# Side-chain replacements in a minibinder against a YtzH-like protein

Target, a YtzH-like protein from Terribacillus (possibly a single domain of it): MPLYEHYLPEDYELLTETLGTMHETCLKIIEMGTTADFEQQAALQIKLHTALTTLHALNHKKTQRVEIELAESIRRHMF

Starting binder, 87 residues: MSKETEKEILKIFEYEAKKLEKAGEKYPNDIGKFIEAFKEILKEFEEAQDKVIKRFESEEEKKSVNLLFAILLYLLPLLFMKILESM

The site was mostly helical, with a hydrophobic stretch including target Met22, Cys26, Ile29, Ile30, Leu48, Leu52 and Leu55, and polar residues including Gln41, Gln45, His49 and His56. The binder met it with helices 2 and 3.

All structures and outcomes were computed, with a predicted interface rather than an assay deciding each comparison. Each variant was built on and compared with the template, the best design so far. Every replacement was in the binder.

## Gly32 to Ser, Glu46 to Gln

This pair gave a large predicted loss. On helix 2, Gly32 had grazed target His56 and Asn59, while Glu46 had hydrogen-bonded to target His49. The variant could not be placed reliably, leaving the cause unclear.

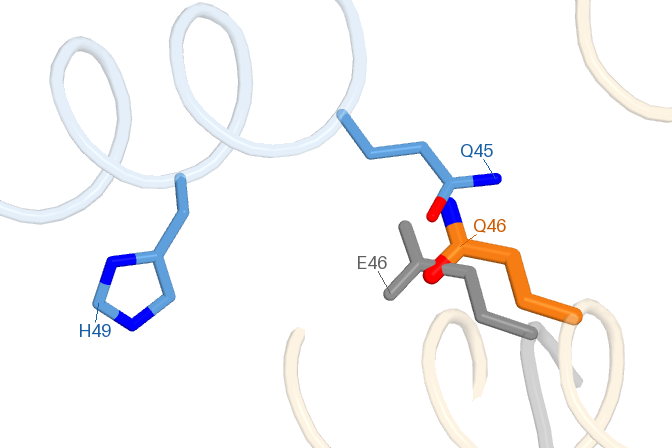
Glu46 to Gln near target Gln45 and His49, with the old side chain gray, the new one orange and target residues blue. Only one of the repeated predictions is pictured each time, with dashes for its possible hydrogen bonds; the description keeps to bonds found in a majority of the models.

## Leu78 to Ser, Phe80 to Tyr, Leu84 to Ser

Predicted affinity was essentially unchanged. On helix 3, Tyr80 kept target Met22 but lost Leu52 and Leu55, and Ser84 only brushed target Leu3. Position 78 had no stable contact either way. The thinner packing carried no evident cost.

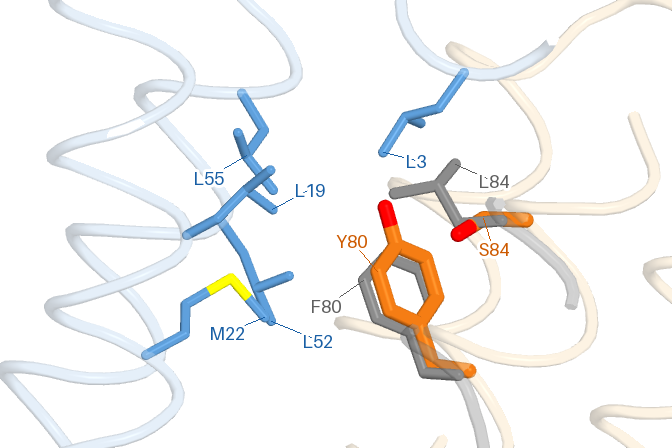
Phe80 to Tyr and Leu84 to Ser, with target Leu3, Leu19, Met22, Leu52 and Leu55.

## Leu42 to Val, Lys63 to Ala, Tyr74 to Met

The variant was a poorer predicted binder. The shorter Val42 lost target Leu48, Ala63 lost target Thr34, and Met74 kept target Cys26 and Ile30 but not Leu27. Reduced packing at any of these may have contributed.

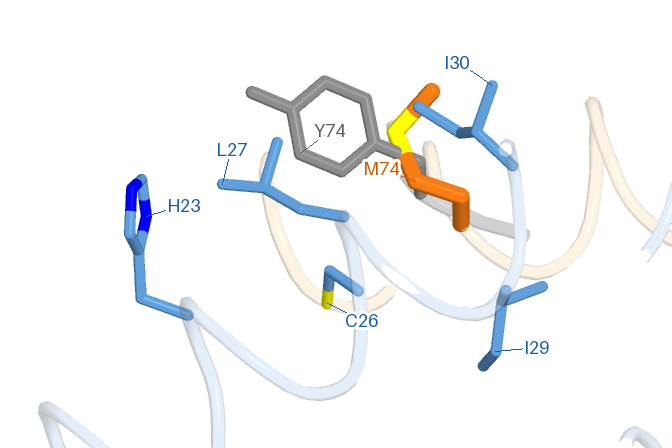
Tyr74 to Met, with target His23, Cys26, Leu27, Ile29 and Ile30.

## Ile31 to Met, Asn66 to Arg

The calculation disfavored this pair. Met31 gave up packing against target Tyr7. Arg66 lacked the hydrogen bonds that the compact asparagine had made to target Gln41 and the Gly33 backbone. New hydrogen bonds elsewhere apparently did not compensate.

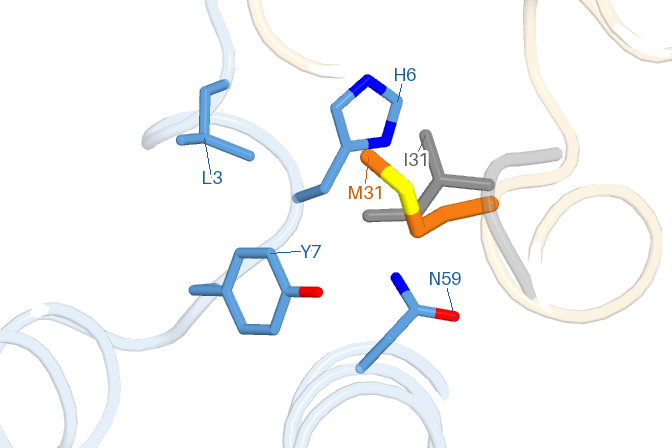
Ile31 to Met, with target Leu3, His6, Tyr7 and Asn59.

## Glu46 to Met, Leu67 to Ile

Predicted affinity decreased. Met46 still lay against target Gln45 but lost the hydrogen bond to His49. Ile67, branched closer to the backbone than leucine, kept Thr34 in the target loop but lost Gly33.

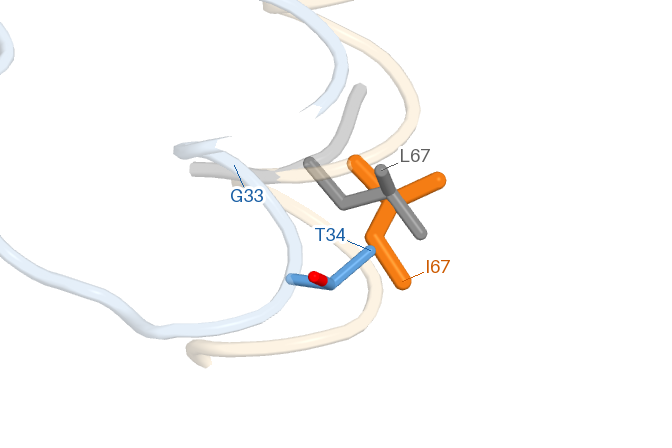
Leu67 to Ile, with target Gly33 and Thr34.

## Glu36 to Asp, Leu84 to Gln

The result was a predicted loss. The shorter Asp36 kept its hydrogen bond to target His56 but no longer packed against it. Gln84 still met target Leu3, setting a polar amide against a hydrocarbon, perhaps a poorer match.

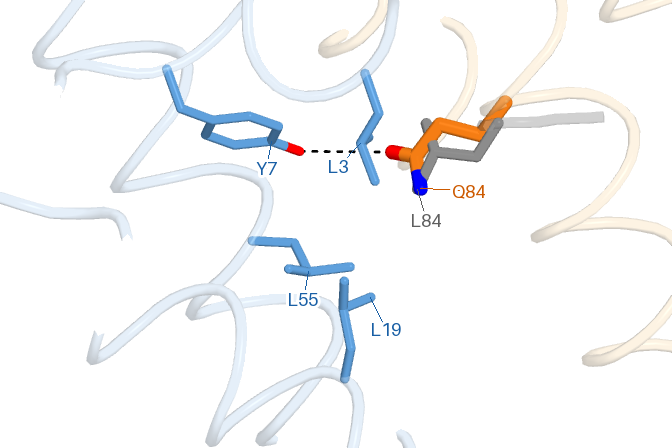
Leu84 to Gln, with target Leu3, Tyr7, Leu19 and Leu55.

## Ile31 to Pro, Gly32 to Asp, Asn66 to Lys

Predicted affinity fell sharply, and no dependable binding arrangement emerged. The replacements removed Ile31, which had rested on target His6, Tyr7 and Asn59, and the hydrogen-bonding amide of Asn66. Proline might also have disturbed helix 2.

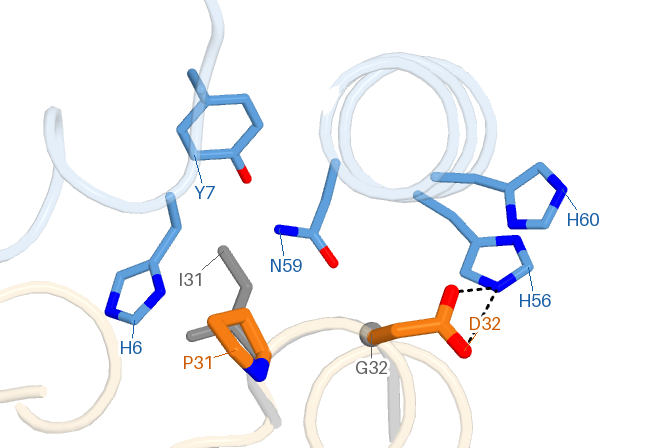
Ile31 to Pro and Gly32 to Asp, with target His6, Tyr7, His56, Asn59 and His60.

## Leu67 to Gln, Ala70 to Thr

This variant was disfavored by the calculation. Gln67 lost target Gly33, and Thr70 lost the alanine's contact with target Ile29. Binder Leu42 and Tyr74 also shed contacts, suggesting that the more polar pair shifted the fit.

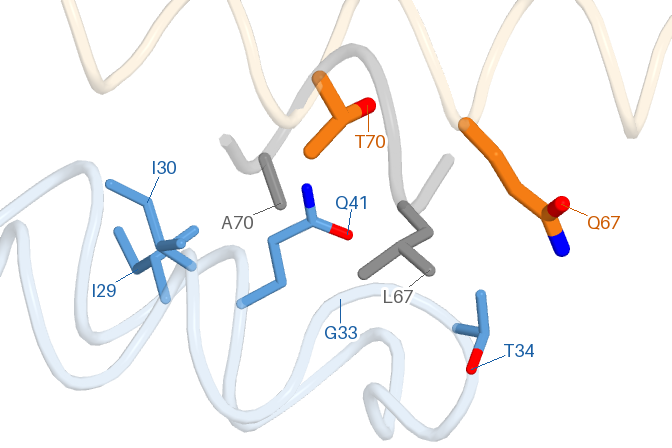
Ala70 to Thr and Leu67 to Gln, with target Ile29, Ile30, Gly33, Thr34 and Gln41.

## Ile31 to Met, Ile53 to Val

A predicted loss followed. Met31 again missed target Tyr7, and the smaller Val53 no longer reached target Phe38. Binder Asn66 also lost its hydrogen bond to target Gln41.

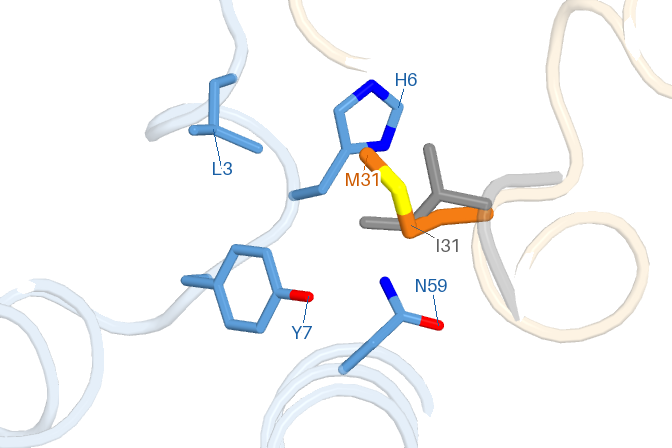
Ile31 to Met, with target Leu3, His6, Tyr7 and Asn59.

## Gly32 to Ser, Tyr74 to Pro, Met81 to Leu

This was a better predicted binder and became the template. The Ser32 hydroxyl allowed a hydrogen bond to target His56. Pro74 exchanged target Leu27 for Ile29 while keeping Cys26 and Ile30, and Leu81 added target His23 to Met22. Proline usually strains a helix, but its compact ring may have suited this hydrophobic patch. No replacement could be credited alone.

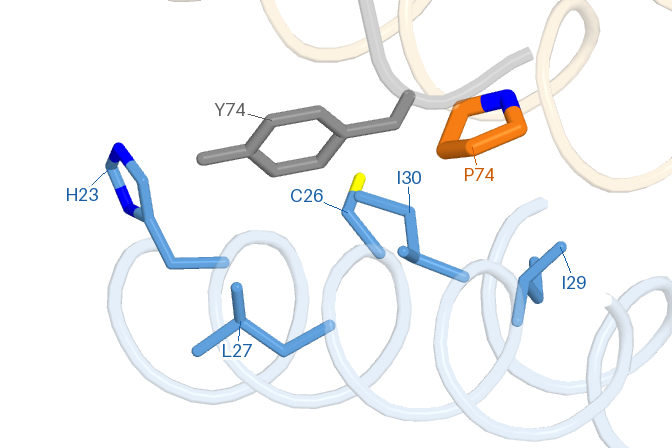
Tyr74 to Pro, with target His23, Cys26, Leu27, Ile29 and Ile30.

## Ile31 to Leu, Leu67 to Glu, Phe80 to Met

The calculation strongly disfavored this set and found no trustworthy placement. Ile31 had touched target His6, Leu67 target Gly33, and Phe80 target Met22, Leu52 and Leu55. Introducing a charge at a packing position and removing an aromatic ring were both plausible causes.

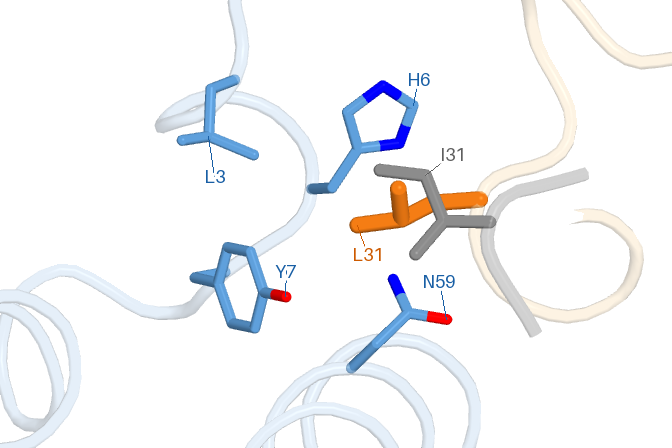
Ile31 to Leu, with target Leu3, His6, Tyr7 and Asn59.

## Ser32 to Glu, Gln49 to Lys

These replacements produced a large predicted loss. Glu32 kept the hydrogen bond to target His56 and added packing, but Lys49 lost the glutamine's bond to target Gln41. Binder Glu46 also parted from target Gln45 and His49. The contacts did not clearly explain so large a drop.

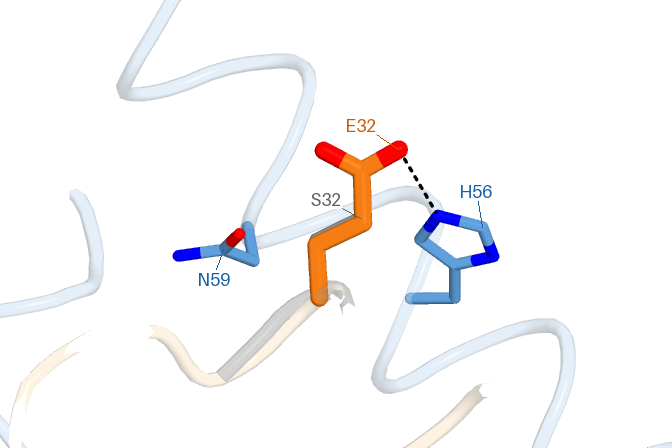
Ser32 to Glu, with target His56 and Asn59.

## Lys39 to Met, Phe56 to Ala

Predicted affinity increased, and both replacements were carried forward. Met39 gave up the lysine's hydrogen bond to target Thr53 but stayed against Leu52, where an uncharged chain may have been more suitable. Binder position 56, in a loop, had no stable target contact before or after, so any effect was probably indirect.

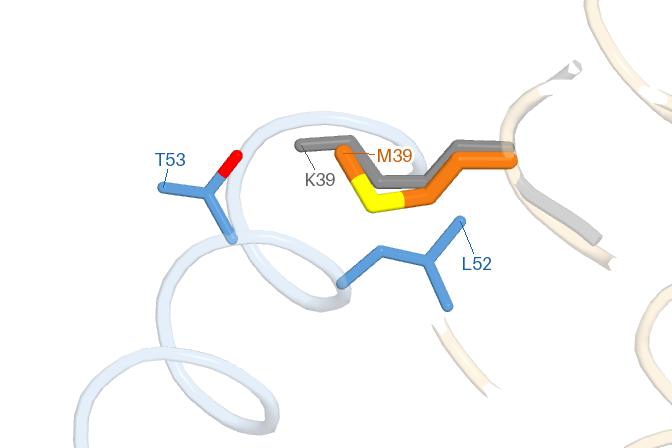
Lys39 to Met, with target Leu52 and Thr53.

## Ile31 to Gln, Leu73 to Ser, Pro74 to Tyr

The variant was a much poorer predicted binder. Gln31 added a hydrogen bond to target Tyr7, Ser73 made only a glancing contact, as leucine had, and Tyr74 regained target Leu27 at the expense of Ile29. Nearby, binder Pro77 lost target Leu48 and binder Leu78 lost target Cys26, suggesting that helix 3 sat less well.

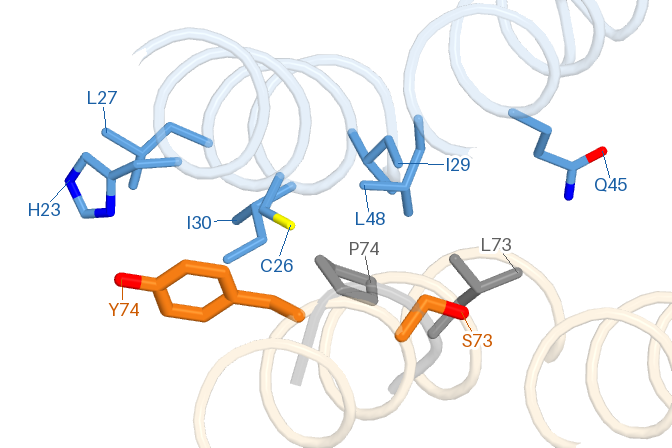
Pro74 to Tyr and Leu73 to Ser, with target His23, Cys26, Leu27, Ile29, Ile30, Gln45 and Leu48.

## Glu46 to Gln, Pro77 to Tyr

The calculation favored this pair, which entered the template. Tyr77 kept target Cys26 and Leu48 and extended to Met22, plausibly filling more of the hydrophobic surface. Gln46 lost contact with target Gln45 and His49, showing that the His49 hydrogen bond was dispensable here. The template now held both replacements from the first variant, so their effect apparently depended on the surrounding sequence.

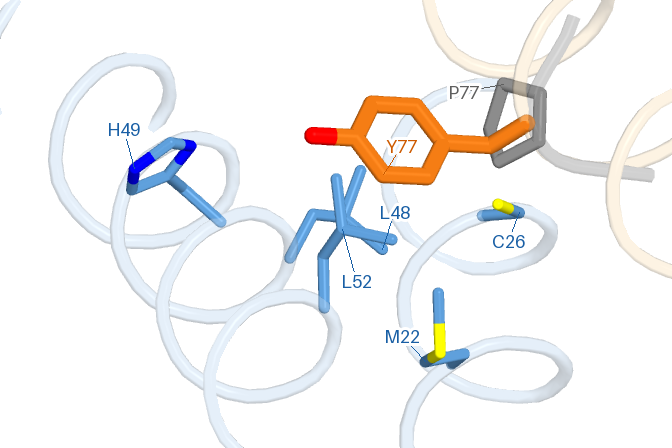
Pro77 to Tyr, with target Met22, Cys26, Leu48, His49 and Leu52.

## Leu67 to Phe, Leu81 to Phe, Leu84 to Ala

Predicted affinity declined. Phe67 added target Gly33 and Phe81 added target Leu19, but Ala84 scarcely reached target Leu3. Binder Phe80 also lost target Met22 and Leu55, perhaps displaced by the neighboring ring.

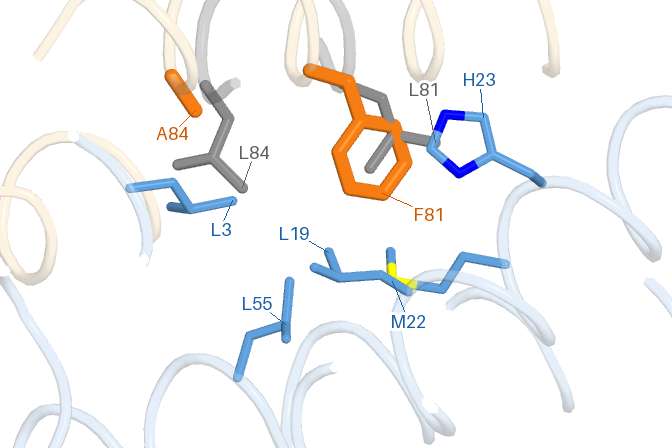
Leu81 to Phe and Leu84 to Ala, with target Leu3, Leu19, Met22, His23 and Leu55.

## Leu42 to Ile, Glu85 to Tyr

There was no clear predicted gain or loss, and the template was kept. Ile42 lost a faint contact with target Leu52. Tyr85 packed against target Leu3 and Leu19, which glutamate had only skimmed, without evident benefit.

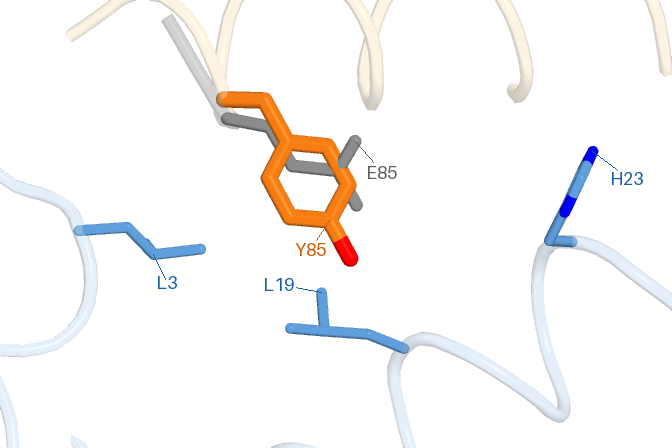
Glu85 to Tyr, with target Leu3, Leu19 and His23.

## Glu36 to Gln, Leu75 to Met

Predicted affinity stayed about level, so neither replacement was retained. Gln36 packed against target His56 without the hydrogen bond, and Met75 lost a marginal contact with target Ile30. Neither lost interaction appeared essential.

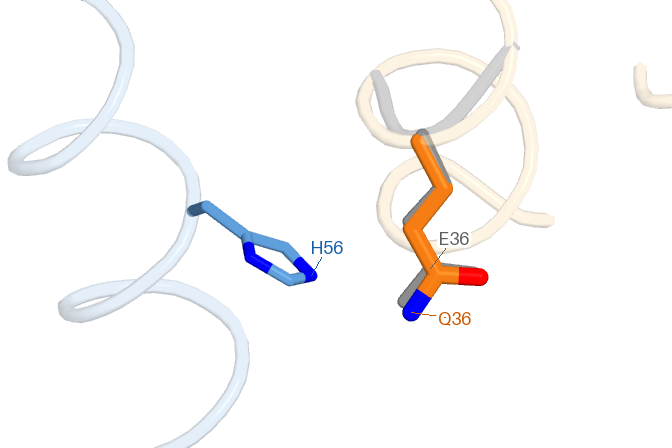
Glu36 to Gln, with target His56.

## Ile31 to Phe, Leu67 to Ser, Leu81 to His

This combination gave a predicted loss. Phe31 gained target Leu3 and Tyr7 but left Asn59, and Ser67 only grazed target Thr34. His81 met target Leu19 instead of Met22 and His23. The more polar side chains at 67 and 81 may have replaced leucine's packing poorly.

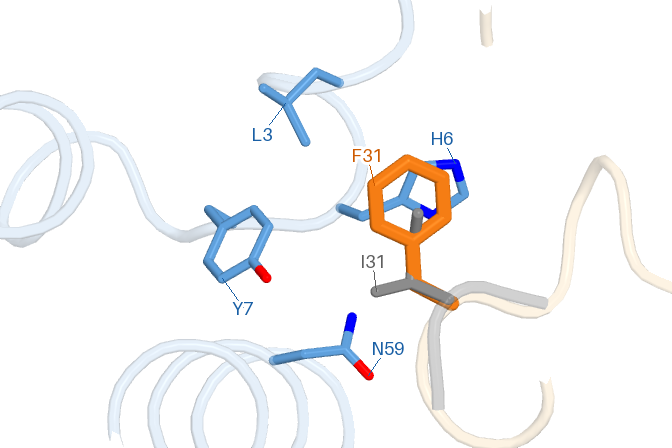
Ile31 to Phe, with target Leu3, His6, Tyr7 and Asn59.

## The final design and what the target wants

The best design was the template made with Glu46 to Gln and Pro77 to Tyr: MSKETEKEILKIFEYEAKKLEKAGEKYPNDISKFIEAFMEILKEFQEAQDKVIKRAESEEEKKSVNLLFAILLPLLYLLFLKILESM

It also carried Ser32, Met39, Ala56, Pro74 and Leu81. It was a far better predicted binder than the start, with a confidently modelled interface.

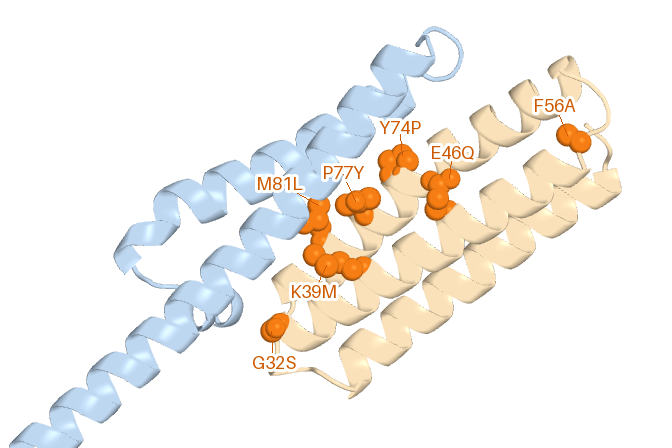
The final complex, with the target pale blue, the binder pale orange and side chains that differ from the start as orange spheres.

The predictions favored broad hydrophobic coverage from helix 3: compact Pro74 against target Cys26, Ile29 and Ile30, aromatic Tyr77 and Phe80 across target Met22, Leu48, Leu52 and Leu55, and leucines at 78, 81 and 84 alongside. On helix 2, they favored nonpolar Ile35, Phe38 and Met39 around target Leu52, with small, polar Ser32 and the longer Glu36 at target His56.

The calculation also favored keeping binder Ile31, against target His6 and Asn59, and binder Leu67, against the target loop at Thr34, since every variant that replaced either was a predicted loss. It disfavored variants with an acid at binder position 32, a long basic chain at 49 or 66, or a ring at 81. Because replacements always came in groups, these preferences remained inferences about combinations.